# Shaping an antibody interface on an archaeal Rieske protein

The surface this antibody Fv covers on its target, an archaeal Rieske (2Fe-2S) protein, consists mostly of loops, with a few strand residues alongside. It mixes acidic side chains with hydrophobic ones and exposed backbone.

Target sequence: MPFVKIGKTSDVQNRKGRLFIVNGNRVAVFNVNGEFFAIDSRCPHHGIDLAGGYLNGKIVTCPGHGWEFDLETGENVILPVSVRKYNIKSEGGNLLLEI

Starting design: VH: EVQLVESGGGLVQPGGSLRLSCAASGFDFEEYYFNWVRQAPGKGLEWVSYISASSSYIYYADSVKGRFTISRDNAKNSLYLQMNSLRAEDTAVYYCARTYFDLEGNTAHVHWGQGTLVTVSS VL: DIQLTQSPSSLSASVGDRVTITCQASQDNVLLFNWYQQKPGKAPKLLIYDITRLQTGVPSRFSGSGSGTDFTFTISSLQPEDIATYYCQQFSRGRLSTFGGGTKVEIK

Predicted structure:
């Protein structure tokens, strides 16, 4: 699958997430000390935007019911559920998403 | 045709060790989380242990912590439970359970094996 | 560690009766809550997940509700094939899962 430029690395503040709409997909992109991660933004419980979730290291907590997801794997940390993980990289100040 | 077949149960003396296996077929093993759940004869269900698909998240009930080790081998489609320092209260049927909740698809992928009996007695 | 107090431990009812089983969590730390049916000699079967969601193939007479620490499982019209033991299960913020003690349901 091709990498698509979705924005710049400066668009996502350190220790924060931001929502991107890419080809109709809602993608939450997180900046963890200069390393970027991308997951489906919809928490599978009630569809709440994970881009606005609480970030602690590489774990994002959904602001709805406190479900926690690992940004490296898409796995929930205790529940047998997951979110889609996307491959993302930065090159020359650009964010590139494989989609 | 999801199948989970537990094995490795049997009679063992207190303080002994036993290794349970759960052989899986009919699905993509690496995509699922697994639990061990036990049931003492005539008693209720007791959660024992949990392992995530990537093995990044592993948890144990307090009653077995430090004595039991859950593991998986995705290449062999197999889940394991190493049980050390066995006690009489560990006597139970041990089930492996495949679990995954697809909330967007409104279905759950939950399947239990038929269990293997572990008896800890002198 | 969350304990689930399931009530009653057993009950006997007539065909067609409404049956209600409750589970109370010792703490408000529940992230996911499920109900299982176990028939004698068989492995448990999931009926309801995430409090209210009916598993595929499960009859609509089964339902679940609740929030916080109080959870309820209902059979709206008991059938002969519903003779079984029922268990609640939770996954908690404490990174543990537990089951209730079970409720044995019999037909009068």
């Amino acid at each position: 699958m091709p990498f698509v430029k979705i924005g710049k690395t400066s668009d996502v503040q350190n220790r924060k997430g931001r929502l991107f709409i890419v080809n109709g997909n809602r993608v939450a992109v997180f900046n963890v000390n200069g390393e970027f991660f991308a997951i489906d933004s919809r928490c599978p419980h009630h569809g709440i935007d994970l881009a606005g979730g609480y970030l602690n290291g590489k774990i994002v907590t959904c602001p709805g019911h406190g479900w926690e997801f690992d940004l490296e794997t898409g796995e929930n940390v205790i529940l047998p559920v997951s979110v889609r993980k996307y491959n993302i990289k930065s090159e020359g100040g650009n964010l590139l998403l494989e989609i | 045709e999801v199948q989970l077949v537990e094995s490795g149960g049997g009679l063992v003396q207190p303080g002994g060790s036993l290794r349970l296996s759960c052989a899986a077929s009919g699905f993509d093993f690496e995509e699922y989380y697994f639990n061990w759940v036990r049931q003492a004869p005539g008693k209720g269900l007791e959660w024992v242990s949990y392992i995530s698909a990537s093995s990044s998240y592993i948890y144990y009930a307090d009653s077995v912590k430090g004595r039991f080790t859950i593991s998986r081998d995705n290449a062999k489609n197999s889940l394991y439970l190493q049980m050390n320092s066995l006690r009489a209260e560990d006597t139970a049927v041990y089930y492996c359970a495949r679990t995954y909740f697809d909330l967007e698809g409104n279905t759950a992928h939950v399947h239990w094996g038929q269990g293997t009996l572990v008896t800890v007695s002198s | 560690d969350i304990q689930l107090t399931q009530s009653p431990s057993s009950l006997s009812a007539s065909v067609g009766d409404r049956v209600t089983i409750t589970c109370q969590a010792s703490q408000d730390n529940v992230l996911l809550f499920n109900w299982y049916q176990q028939k004698p000699g068989k492995a448990p079967k999931l009926l309801i997940y995430d409090i209210t969601r009916l598993q595929t193939g499960v009859p609509s007479r089964f339902s679940g509700s609740g929030s916080g620490t109080d959870f309820t499982f209902t059979i709206s019209s008991l059938q002969p094939e519903d003779i079984a033991t029922y268990y609640c299960q939770q996954f908690s913020r404490g990174r543990l899962s537990t089951f209730g003690g079970g409720t044995k349901v019999e037909i009068k």

All structures and binding changes here are computed, not measured. Numbering is sequential along each chain, rather than following an antibody scheme. Binder residues are marked VH or VL, and unmarked residues belong to the target. Each candidate is built on the best design so far and compared with it.

## 1. VH Y57M

Following VH Y57M, predicted binding to the target is greatly reduced. In CDR-H2, the tyrosine lies against D70 and V77 and hydrogen bonds to D70. Methionine touches the same residues but has no hydroxyl to offer the carboxylate, which probably explains much of the loss. VH S56 gains a hydrogen bond to E75, while VL R53 loses its bond to the H45 backbone. The starting design stays.

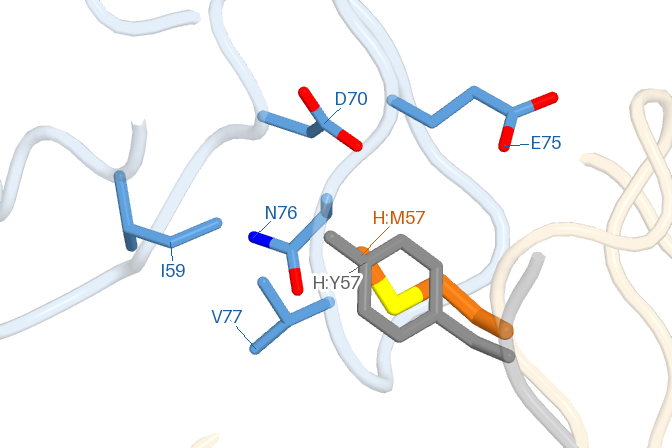
VH Y57M near D70 and V77, with the old side chain gray, the new one orange and target residues blue. In every panel, a dashed line is a polar contact in that particular model; the text counts only contacts that most of the models share.

## 2. VH S52R+A53R+Y57W

The VH S52R+A53R+Y57W variant's predicted affinity decreases sharply. Originally, the VH S52 side chain and VH A53 backbone hydrogen bond to E75. The arginines replace these bonds with salt bridges to E75, and VH R52 also reaches D70. Tryptophan keeps the V77 contact but loses D70.

Complementary charge is evidently not enough. Bulky residues may fit this CDR-H2 turn poorly, or the missing tyrosine may dominate, but the substitutions cannot be judged separately. None is kept.

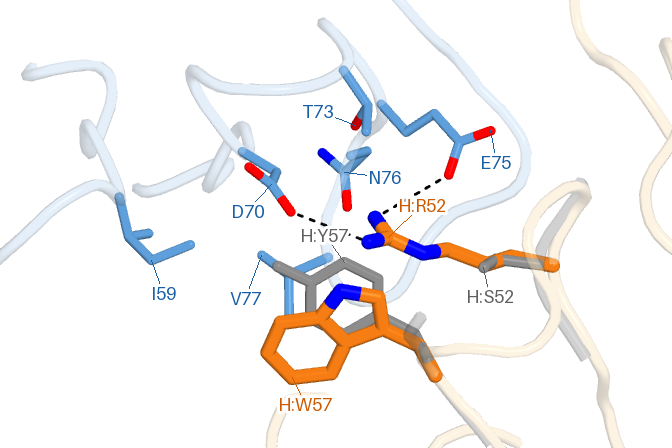
VH S52R and Y57W near D70, E75 and V77.

## 3. VL R95F

If the binder takes on VL R95F, its engagement with the target is predicted to be enhanced. This CDR-L3 arginine forms a salt bridge with E68, whereas phenylalanine makes no consistent target contact in this model. The bond from VL R53 to the H45 backbone also disappears.

The contacts do not explain the gain, although an exposed salt bridge can be worth little once the cost of shedding water is paid. VL R95F is carried forward.

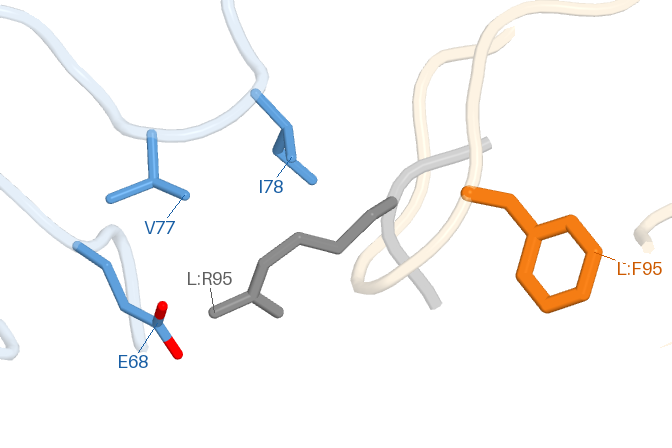
VL R95F with E68, V77 and I78.

## 4. VH Y59E

Modelled binding with VH Y59E worsens greatly. The CDR-H2 tyrosine hydrogen bonds to the V77 backbone and rests against I78, and glutamate maintains neither contact. Nearby, VH Y33 shifts its hydrogen bonds from V81 and S82 to N76 and L79, and VH Y50 loses its bond to L79. A shorter, negative side chain probably suits this hydrophobic stretch of an acidic surface poorly. The tyrosine stays.

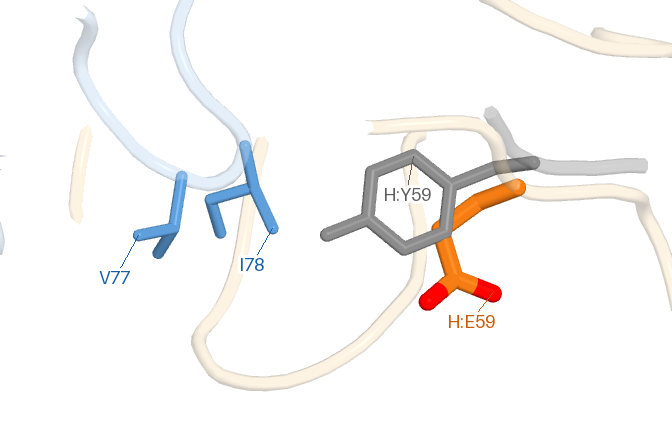
VH Y59E beside V77 and I78.

## 5. VH S54A + VL L31A+R53A

Following VH S54A + VL L31A+R53A, computed binding is much weaker. In CDR-H2, VH A54 keeps the backbone hydrogen bond to E75 but lacks serine's side-chain bond. In CDR-L1, VL A31 still touches L79 but loses I78 and the backbone bond to W67. VL R53, in CDR-L2, only grazes H45 before its removal.

Hydrogen bonds from VL D50 to H45 and VL R93 to G66 also vanish. The cost may be spread over several sites, and the whole set is dropped.

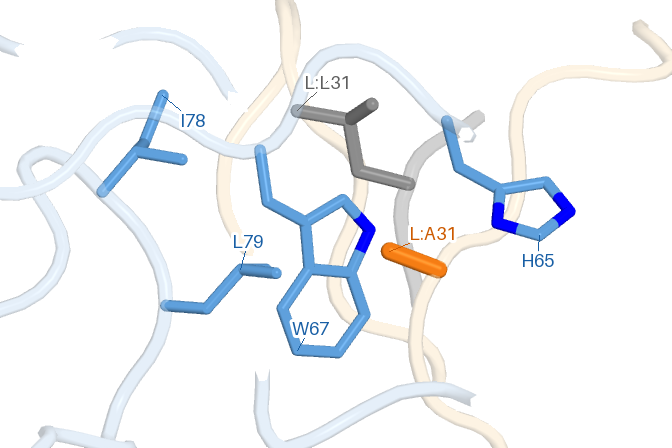
VL L31A near W67, I78 and L79.

## 6. VL F91Y

The VL F91Y variant's predicted affinity increases. Either ring at this CDR-L3 position sits against L79 and P80, so the hydrophobic contact is preserved. The added hydroxyl finds no hydrogen-bond partner on the target, leaving the improvement unexplained by the contacts. VL F91Y joins VL R95F in the best design so far.

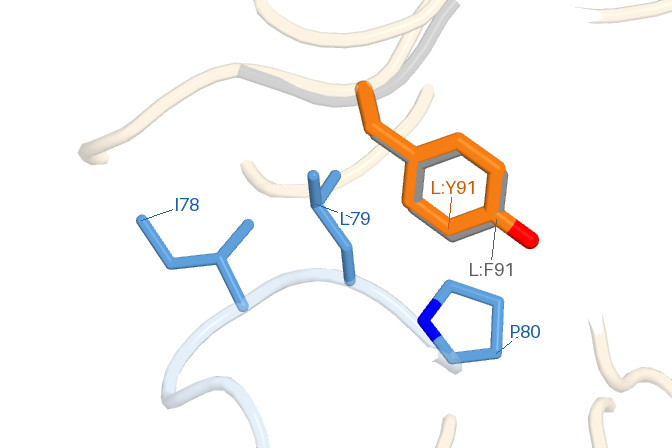
VL F91Y beside I78, L79 and P80.

## 7. VH Y33F+S56K+E104F

If the binder takes on VH Y33F+S56K+E104F, its engagement with the target is expected to improve. In CDR-H1, VH F33 keeps the ring contact with E75 and P80 while giving up hydrogen bonds to V81 and S82. In CDR-H2, a serine that scarcely reaches T73 and E75 becomes a lysine forming salt bridges with D70 and E72.

In CDR-H3, VH E104 pairs with R42 and touches P44, but also lies close to the like-charged D40. Phenylalanine removes that repulsion, along with the salt bridge, and lies across R42, C43 and P44. Better charge matching and packing are plausible reasons for the gain, though no single substitution can take the credit. All three are carried forward.

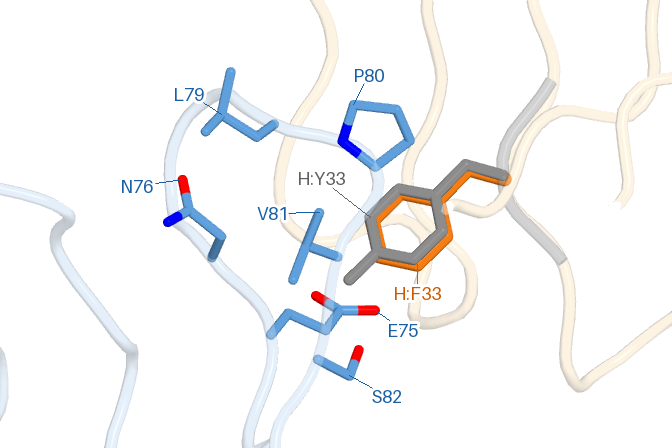
VH Y33F near E75, P80, V81 and S82.

## 8. VH K56G+Y57L+F104L

Predicted binding with VH K56G+Y57L+F104L worsens markedly. Glycine gives up the salt bridges to D70 and E72, and VH L57 touches V77 but no longer D70. VH L104 retains R42 and P44 while losing C43. Hydrogen bonds from VH Y50 to I78 and VL L31 to W67 are lost too.

Given the outcome of VH Y57M alone, releasing D70 is a likely contributor, although this candidate does not isolate it. The set is discarded.

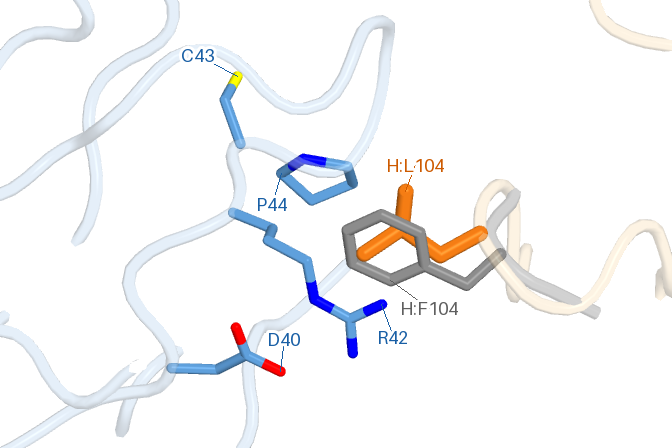
VH F104L near R42, C43 and P44.

## 9. VH Y50W

Following VH Y50W, modelled binding is reduced. This CDR-H2 tyrosine hydrogen bonds to the backbone of I78 and L79 and contacts P80. Tryptophan packs against that whole stretch but forms no hydrogen bond to it. Broader hydrophobic contact apparently cannot replace a well-placed hydroxyl, and tyrosine is retained.

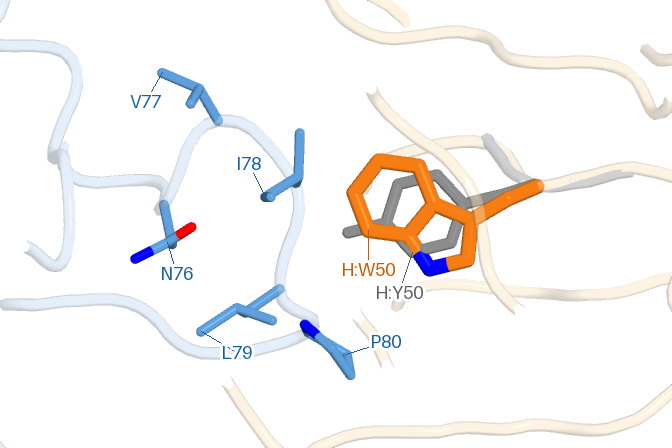
VH Y50W against I78, L79 and P80.

## 10. VL L32V

The VL L32V variant's predicted affinity is essentially maintained. Valine touches W67 and L79 from CDR-L1 just as leucine does, suggesting that a smaller hydrophobic residue suffices. VH F101 gains contact with V81, while contacts with H45 and C43 and the VL L31 bond to W67 drop away. With no clear gain, leucine stays.

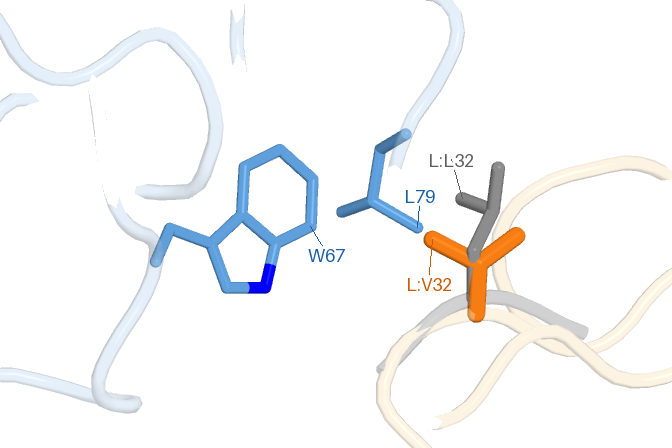
VL L32V beside W67 and L79.

## 11. VL L32F

If the binder takes on VL L32F, the model expects its engagement to be preserved. The larger ring also meets W67 and L79, although contacts with H45 and C43 are lost elsewhere. Together with the valine result, this suggests that the site accepts hydrophobic residues of varied size. The best design so far is unchanged.

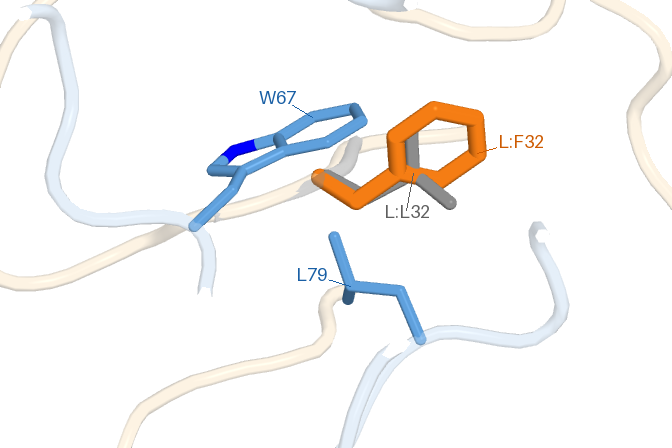
VL L32F beside W67 and L79.

## 12. VH F104M

Computed binding with VH F104M holds. Methionine covers R42 and P44 but misses C43, and neighboring VH L103 loses contact with P44. Neither an aromatic ring nor the C43 contact seems essential at this CDR-H3 position. Methionine offers no clear advantage, so phenylalanine remains.

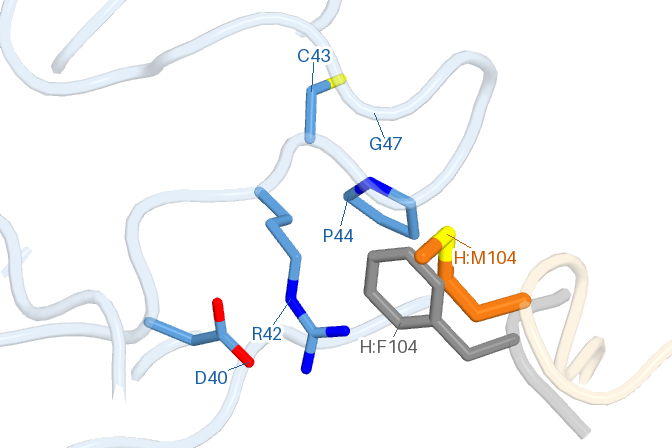
VH F104M near R42, C43 and P44.

## 13. VL S92D

Following VL S92D, predicted binding is about the same. Serine and aspartate both merely brush I78 from CDR-L3, so the new charge probably sits too far out to matter. VH Y50 and VH Y59 gain packing on I78, and VL R93 bonds to the H65 backbone, without a net benefit. The substitution is not adopted.

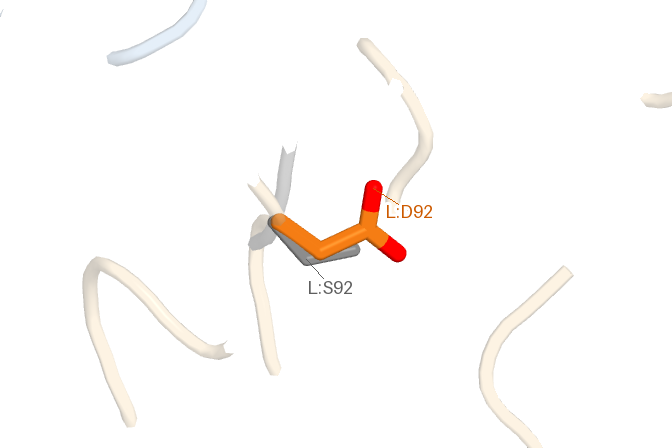
VL S92D, with no target residue close enough to be drawn.

## 14. VH Y50M

The VH Y50M variant's expected affinity decreases. Methionine touches I78 but loses the P80 contact and the hydrogen bonds to the I78 and L79 backbone. Methionine and tryptophan differ greatly in shape, yet both lose these bonds and both fare worse, which points to the tyrosine hydroxyl as the important feature. VH Y50 stays.

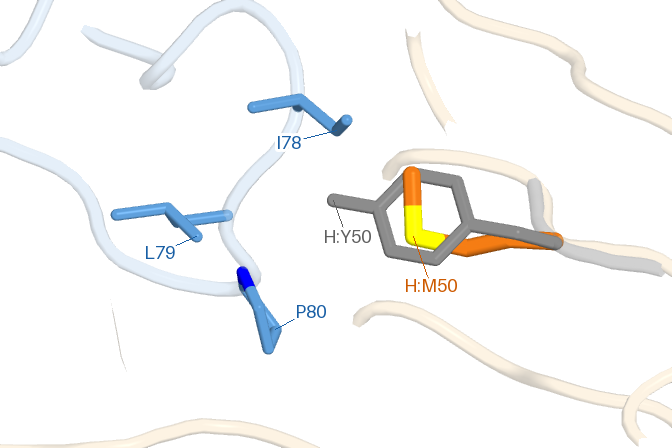
VH Y50M near I78, L79 and P80.

## 15. VH F33L

If the binder takes on VH F33L, its engagement is predicted to be impaired. Leucine reaches P80 but not E75, and VH Y50 loses its P80 contact and its bond to L79. The flat CDR-H1 ring may both span this patch and help position its neighbor. Phenylalanine is kept.

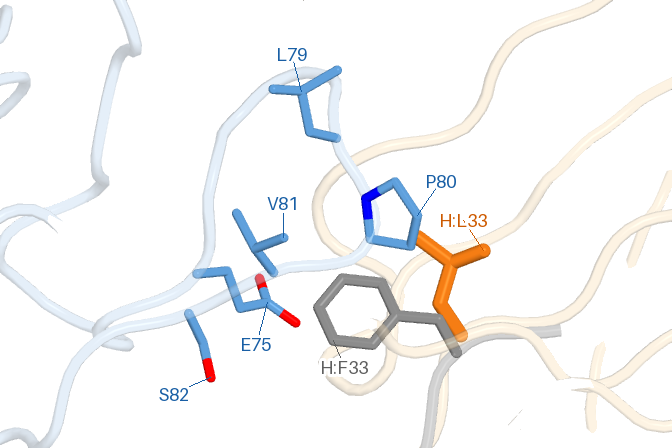
VH F33L near E75, L79 and P80.

## The resulting design

The best design overall is candidate 7, which carries VH Y33F+S56K+E104F and VL F91Y+R95F. It is predicted to bind far better than the starting design, and its interface is modelled with confidence. In this final model, VL F95 rests against I78.

Final design: VH: EVQLVESGGGLVQPGGSLRLSCAASGFDFEEYFFNWVRQAPGKGLEWVSYISASSKYIYYADSVKGRFTISRDNAKNSLYLQMNSLRAEDTAVYYCARTYFDLFGNTAHVHWGQGTLVTVSS VL: DIQLTQSPSSLSASVGDRVTITCQASQDNVLLFNWYQQKPGKAPKLLIYDITRLQTGVPSRFSGSGSGTDFTFTISSLQPEDIATYYCQQYSRGFLSTFGGGTKVEIK

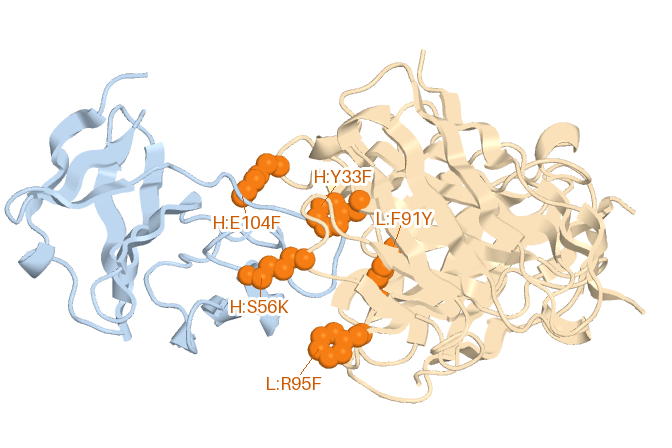
The whole final complex, with the target pale blue, the binder pale orange and side chains that differ from the start shown as orange spheres.

## What this target wants from a binder

The predictions favor aromatic residues around the loop from E75 to S82, with hydroxyls where they can meet a partner. Tyrosine is preferred at VH 50 for the I78 and L79 backbone, at VH 59 for the V77 backbone, and at VH 57 for D70. Beside P80, phenylalanine does better than leucine at VH 33, and tyrosine better than phenylalanine at VL 91. VH F101 also holds P80, though it is never varied.

At the acidic patch, the favored design keeps small residues at VH 52 to 54 around E75 and places lysine at VH 56 near D70 and E72. Evidence for these choices comes only from combined substitutions, as does the case for leucine at VL 31.

Hydrophobic contacts elsewhere appear more forgiving. Valine, leucine and phenylalanine all serve at VL 32 against W67 and L79, as do phenylalanine and methionine at VH 104 against R42 and P44. At VL 95, phenylalanine is favored over arginine despite the lost salt bridge.

The predictions argue against replacing the hydrogen-bonding CDR-H2 tyrosines, whether with hydrophobic residues or with glutamate at VH 59. They also caution against crowding that loop with bulky residues, even when doing so adds salt bridges.